A binder for this helix-turn-helix domain from Pseudomonadota faces a largely helical surface where glutamates and glutamines lie among aromatic rings and small nonpolar side chains. The problem is to cover the nonpolar parts without stripping water from polar groups and leaving them unpartnered.

Target sequence: MIAGREVISSIEALMQARTLYRDANLTLGRLARRAGIPARQISGAINRTTGKNVSQYVNEFRIAEACQLLQSTDKPVAAIMFEAGFQTKSNFNREFRRVTGLSPVEWRQQKSGAA

Starting nanobody (VHH): DVQLVESGGGLVQAGGSLRVSCAASGRSVLIIASGWFRQAPGKEREFVAAINFLTGKTYYADSVKGRFTISRDSAKNTVYLQMNSLKPEDTAVYYCAAIASVSATDLRDPDNYDYWGQGTQVTVSS

Computed backbone of the complex, before any changes:
Amino acid sequence: MIAGREVISSIEALMQARTLYRDANLTLGRLARRAGIPARQISGAINRTTGKNVSQYVNEFRIAEACQLLQSTDKPVAAIMFEAGFQTKSNFNREFRRVTGLSPVEWRQQKSGAA
Amino acid sequence: DVQLVESGGGLVQAGGSLRVSCAASGRSVLIIASGWFRQAPGKEREFVAAINFLTGKTYYADSVKGRFTISRDSAKNTVYLQMNSLKPEDTAVYYCAAIASVSATDLRDPDNYDYWGQGTQVTVSS
């Protein structure tokens, strides 16, 4: 049995390529194939280590990239949403608030010197 | 790879203040949190403070709560540690570090940090 931290390390190495989470059609099955680790082990390791399901875990990479783009560029929020791998505004806004506690607009205002 | 460079260390009298800075350069990966650790000669490296870049939440070692403040200037990609009411036992090399993993849940654990600076000396004289 592979330790949960070892599984997480393998998945995080794949996510460093960024193209994987930017694909809005990424599935647990495709992630498992890329990692060479059974899907059940991936979902179990993520849940045990982070308390999240696979979708939430992937979206946290997407939101982290969105935050970096909001901070470092003047791109419209909608453009950043699509670049990060989200397909809908409602899903993006919900996940952004779940991860950061703020809306994308509020977050950008705080990071641009309002705080 | 990310390079972290600390600055602002020096000599200060007990009761004084210093601000140390950590500037990040050469970034090609997502950084989601940053922290400060310190190490006195002959001692193990210990956690001082951390900040989660996504939520803004901060964390402090009990020994520095109320005296030290961690902050971030996102426009400059710089993290600061404001150290007030300094004591001789605060003397150490201060290292900044960064986390590039969304799975890291304990920002006090140095094993969760992927990048480390070279350190800056802080010396508090009595």

All structures and binding effects here are computed, not measured. Numbering runs sequentially along each chain and follows no antibody scheme. Each trial mutates the template, meaning the best binder design so far.

## Trial 1

Binder T105, in CDR3, has no steady target contact. What does T105→Y do?

Prediction: The design is far less likely to bind, by the model. No reliable pose emerges, so contacts cannot explain why.

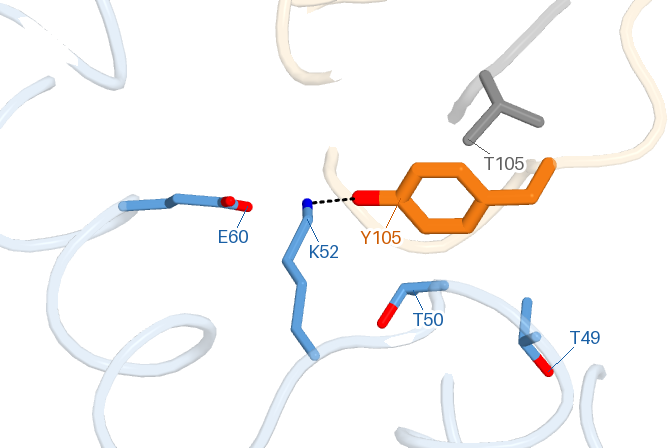
T105→Y near target T49, T50, K52 and E60, with the old side chain gray, the new one orange and target residues blue. These views use one predicted model apiece and draw its polar contacts as dashes; the text goes by what most predictions agree on, which may be fewer bonds.

## Trial 2

Binder S101, in CDR3, hydrogen-bonds to target E12. How does S101→L fare?

Prediction: It is computed to be unfavorable. Leucine rests against E12 without the hydrogen bond, and binder L30 loses target R18. The missing hydroxyl probably matters.

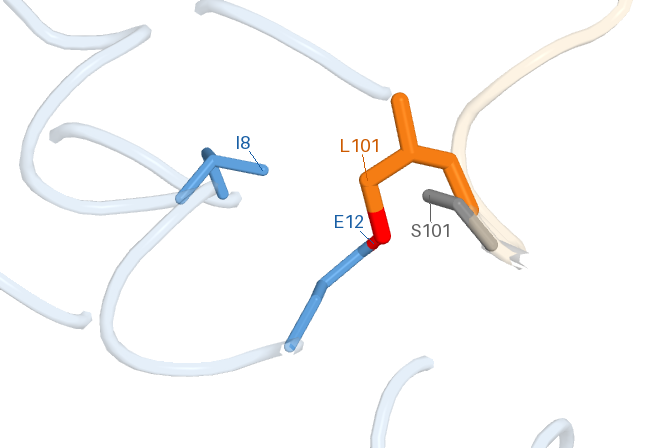
S101→L beside target I8 and E12.

## Trial 3

In CDR3, V102 lies against target Y57, E60 and F61, while T105 has no steady partner. What follows from V102→F + T105→Y?

Prediction: This is a much poorer predicted binder, with no dependable pose. T105→Y alone is already strongly unfavorable, so phenylalanine's effect is unknown.

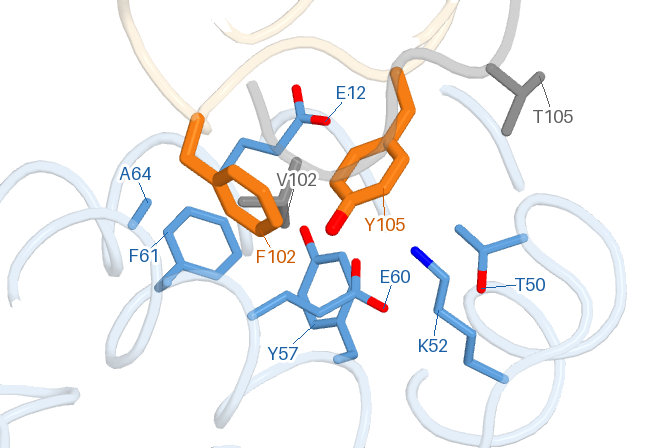
V102→F + T105→Y among target K52, Y57, E60 and F61.

## Trial 4

L30, in CDR1, contacts target R18, Y21, A64, E65 and Q68. S103, in CDR3, hydrogen-bonds to target E12 through backbone and side chain. What about L30→G + S103→T?

Prediction: The predicted effect is strongly negative, and the complex is uncertain. Losing leucine's broad contact is a plausible cause, but this trial cannot separate the mutations.

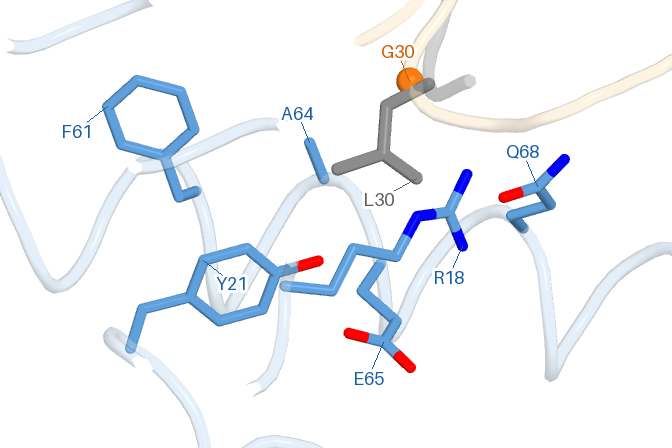
L30→G laid onto the template's pose, near target R18, Y21, A64 and E65.

## Trial 5

Given those hydrogen bonds from binder S103 to target E12, what does S103→A do?

Prediction: The design is more likely to bind, by the model, and becomes the template. Alanine only grazes target I8, E12, T49, T50 and Y57. Perhaps serine's bonds do not repay the cost of dehydrating its hydroxyl.

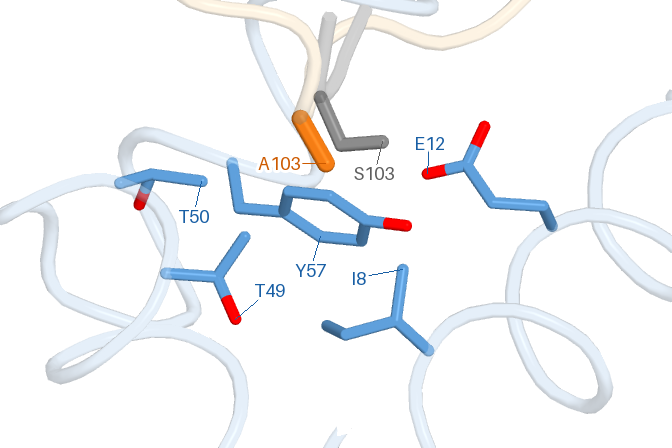
S103→A among target I8, E12, T49, T50 and Y57.

## Trial 6

In CDR1, V29 brushes target Q16, R18 and Q68. Binder L30 retains its packing and now has a backbone hydrogen bond to Q16. How does V29→L + L30→F compare?

Prediction: The pair is computed to be unfavorable. L29's backbone bonds to target Q68, while F30 packs against target F61 and A64, giving up leucine's other partners. That rearrangement may be the cost, though neither mutation is isolated.

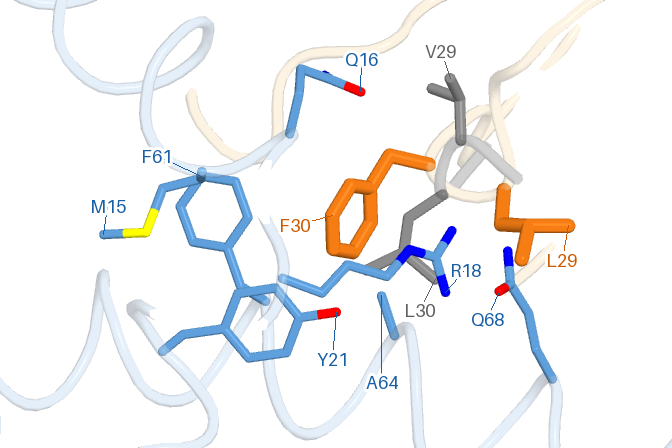
V29→L + L30→F near target Q16, F61, A64 and Q68.

## Trial 7

Binder D111, in CDR3, makes no lasting target contact. Does D111→N matter?

Prediction: Predicted binding is essentially unchanged, and the template stays. Asparagine also finds no partner, suggesting that this charge matters little.

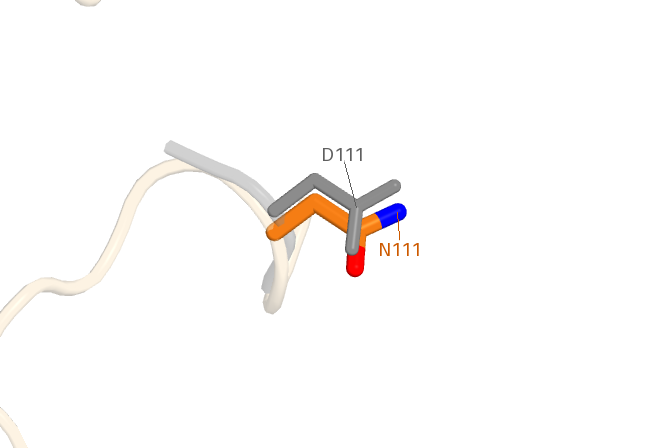
D111→N, with no target residue close enough to draw.

## Trial 8

L54, in CDR2, nestles against target A64, C67 and V99, and its backbone hydrogen-bonds to target W107. What happens with L54→Y?

Prediction: The result is a far poorer predicted binder. Tyrosine keeps all those partners except C67. That modest change hardly explains the drop, though the larger ring may fit badly.

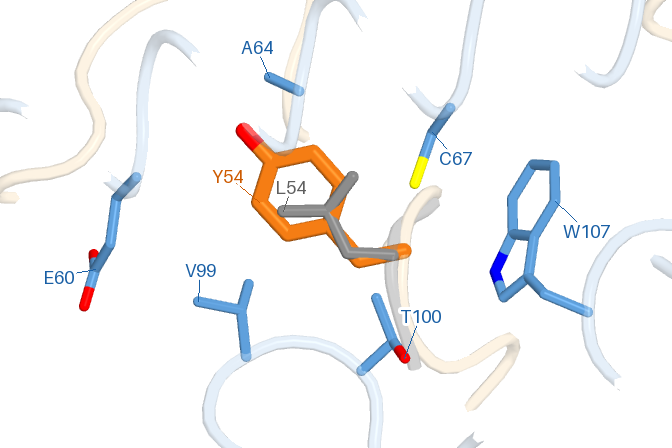
L54→Y beside target A64, C67, V99 and W107.

## Trial 9

Binder V29 skims target Q16, R18 and Q68, while binder S101 touches and hydrogen-bonds to target E12. What does V29→Y + S101→N do?

Prediction: It is computed to be highly unfavorable. The model cannot place the binder reliably, and either enlarged side chain could be responsible.

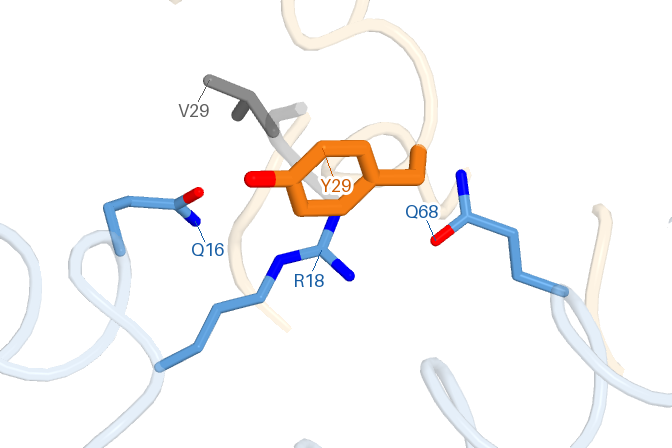
V29→Y laid onto the template's pose, near target Q16, R18 and Q68.

## Trial 10

Binder V102 sits against target Y57, E60 and F61. How does V102→L fare?

Prediction: The predicted effect is negative. Leucine gains a backbone hydrogen bond to target E12 but loses Y57, and binder S101 stops packing against E12. Valine's compact shape seems to suit this aromatic patch better.

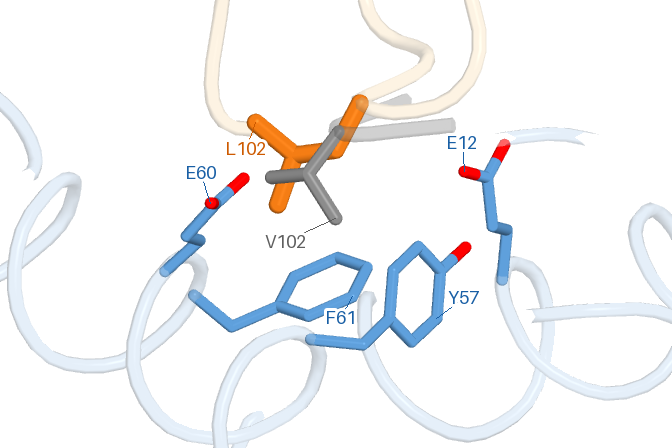
V102→L among target E12, Y57, E60 and F61.

## Trial 11

Binder V29 lightly touches target Q16, R18 and Q68. What follows from V29→E?

Prediction: Binding becomes much less likely, by the model, and no trustworthy pose remains. Despite nearby target R18, an added negative charge may suit this glutamate-rich site poorly.

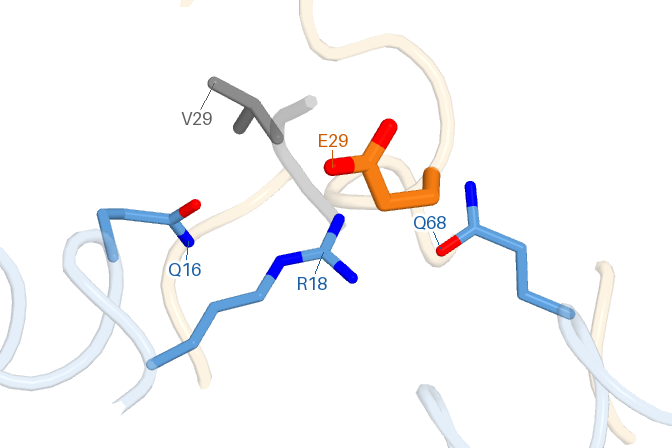
V29→E laid onto the template's pose, beside target Q16, R18 and Q68.

## Trial 12

Binder G56, in CDR2, has no steady target partner. What does G56→L change?

Prediction: It gives a better predicted binder and joins S103→A in the template. Leucine reaches target W107, Q110 and K111, probably burying surface that glycine leaves uncovered.

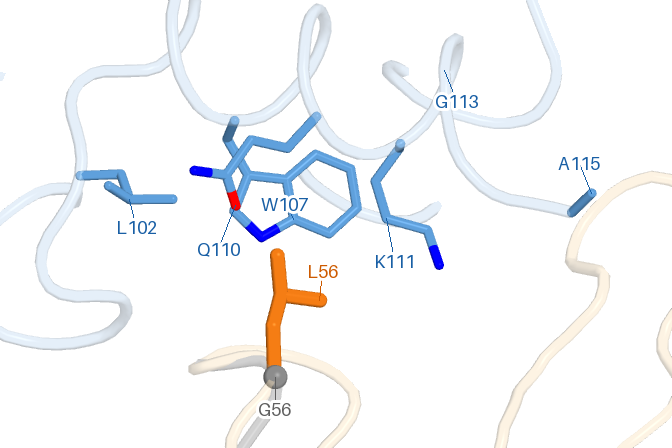
G56→L near target W107, Q110 and K111.

## Trial 13

Binder L30 contacts target R18, Y21, A64 and E65, and its backbone bonds to target Q16. What does L30→G do alone?

Prediction: It is computed to be strongly unfavorable, leaving no reliable pose. Glycine removes the packing side chain and may loosen CDR1, which could suffice to explain trial 4.

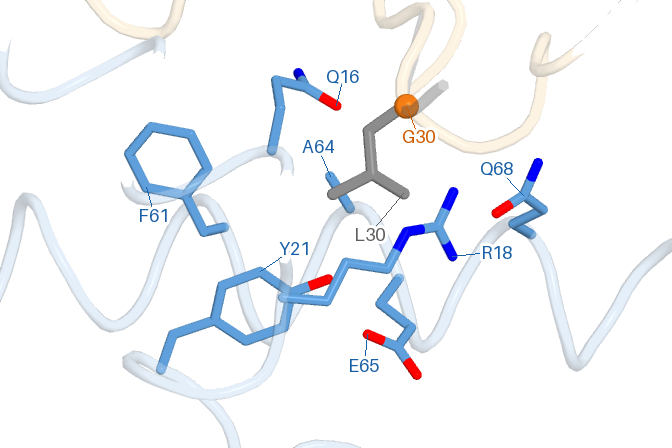
L30→G laid onto the template's pose, among target Q16, R18, Y21, A64 and E65.

## Trial 14

Binder L54 meets target A64, C67, V99 and W107, while binder A103 grazes target I8, E12, T49, T50 and Y57. What about L54→Q + A103→N?

Prediction: The design is far less likely to bind, by the model, and its placement is uncertain. Either amide might be costly to bury, but their effects cannot be separated.

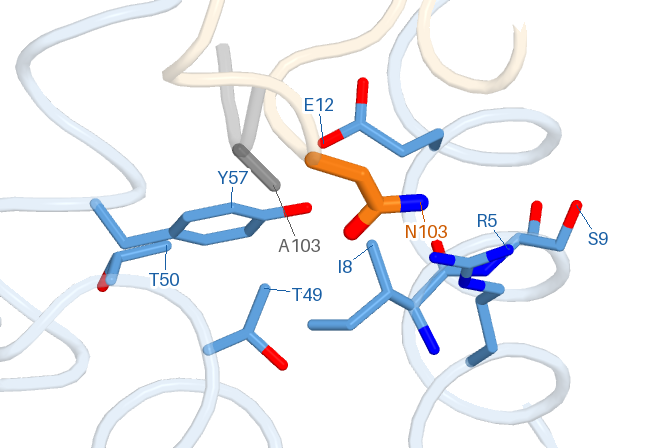
A103→N laid onto the template's pose, near target I8, E12, T49, T50 and Y57.

## Trial 15

Binder S101 rests against target E12 and hydrogen-bonds to it. How does S101→E fare?

Prediction: The predicted effect is sharply negative, with no credible pose. Replacing a hydrogen-bond donor with a carboxylate probably creates repulsion from E12.

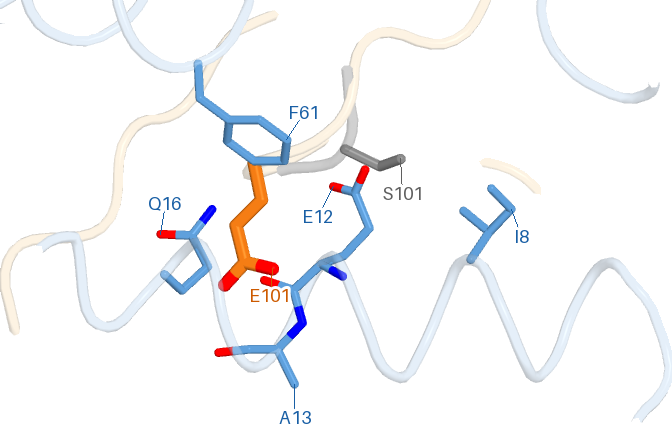
S101→E laid onto the template's pose, beside target I8, E12 and Q16.

## Trial 16

In CDR2, F53 brushes target W107, while binder L54 bonds to it through the backbone and contacts target A64, C67 and V99. What does F53→L + L54→V do?

Prediction: The pair is computed to be favorable, and both mutations enter the template. L53 grazes C67 and W107, and V54 keeps A64 and the W107 bond. In the binder's framework, R72 gains a hydrogen bond to target Q110's backbone, and the D73 and K76 backbones bond to target Q71. Smaller side chains may let the framework settle closer, though neither mutation can be credited alone.

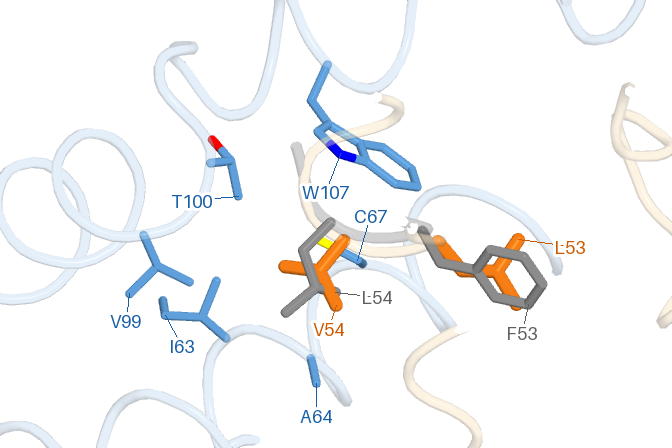
F53→L + L54→V near target A64, C67, V99 and W107.

## Trial 17

Binder V54 touches target A64 and has a backbone bond to target W107. What happens with V54→W?

Prediction: This is a much poorer predicted binder, lacking a dependable pose. Together with the tyrosine result, it suggests too little room here for aromatic rings.

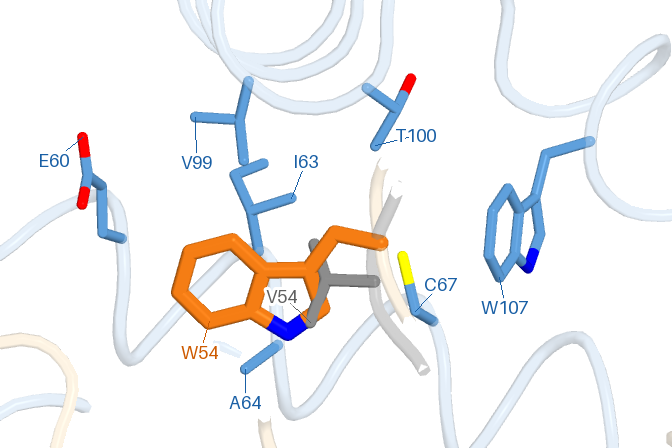
V54→W among target A64, C67, V99 and W107.

## Trial 18

In CDR3, A100's backbone hydrogen-bonds to target Q16, while binder D111 has no steady partner. What follows from A100→L + D111→N?

Prediction: The predicted effect is about neutral, so the template stays. L100 keeps the bond and adds packing against Q16, N111 remains unpartnered, and binder R72 loses a backbone bond to target S112. The gain and loss may cancel.

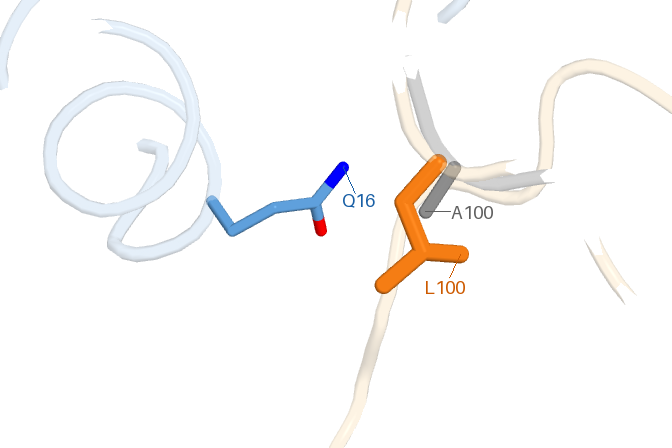
A100→L beside target Q16.

## What the target favors

The best design carries F53→L + L54→V + G56→L + S103→A and is a far better predicted binder than the starting nanobody, with a confidently modelled interface.

Final sequence: DVQLVESGGGLVQAGGSLRVSCAASGRSVLIIASGWFRQAPGKEREFVAAINLVTLKTYYADSVKGRFTISRDSAKNTVYLQMNSLKPEDTAVYYCAAIASVAATDLRDPDNYDYWGQGTQVTVSS

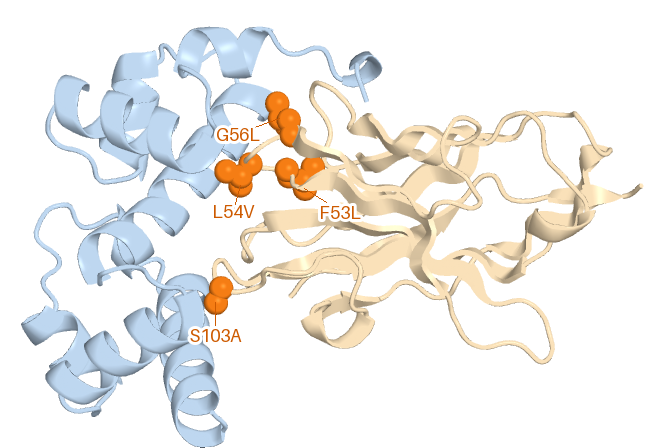
The final complex, with the target pale blue, the binder pale orange and side chains that differ from the start as orange spheres.

The predictions favor aliphatic side chains at the binder's main packing positions: leucine at 30 against target F61, A64 and E65, valine at 102 against target Y57, E60 and F61, and leucine at 56 against target W107 and Q110. They also favor valine at 54, paired with leucine at 53, and a small alanine at 103.

Among polar contacts, they favor serine at binder position 101, facing target E12. The backbones of binder residues 30, 54, 100 and 102 add hydrogen bonds, and framework R72, D73 and K76 engage target Q71.

The model argues against glycine at binder position 30, large aromatics at 54, glutamate at 29 or 101, leucine at 101 or 102, and tyrosine at 105.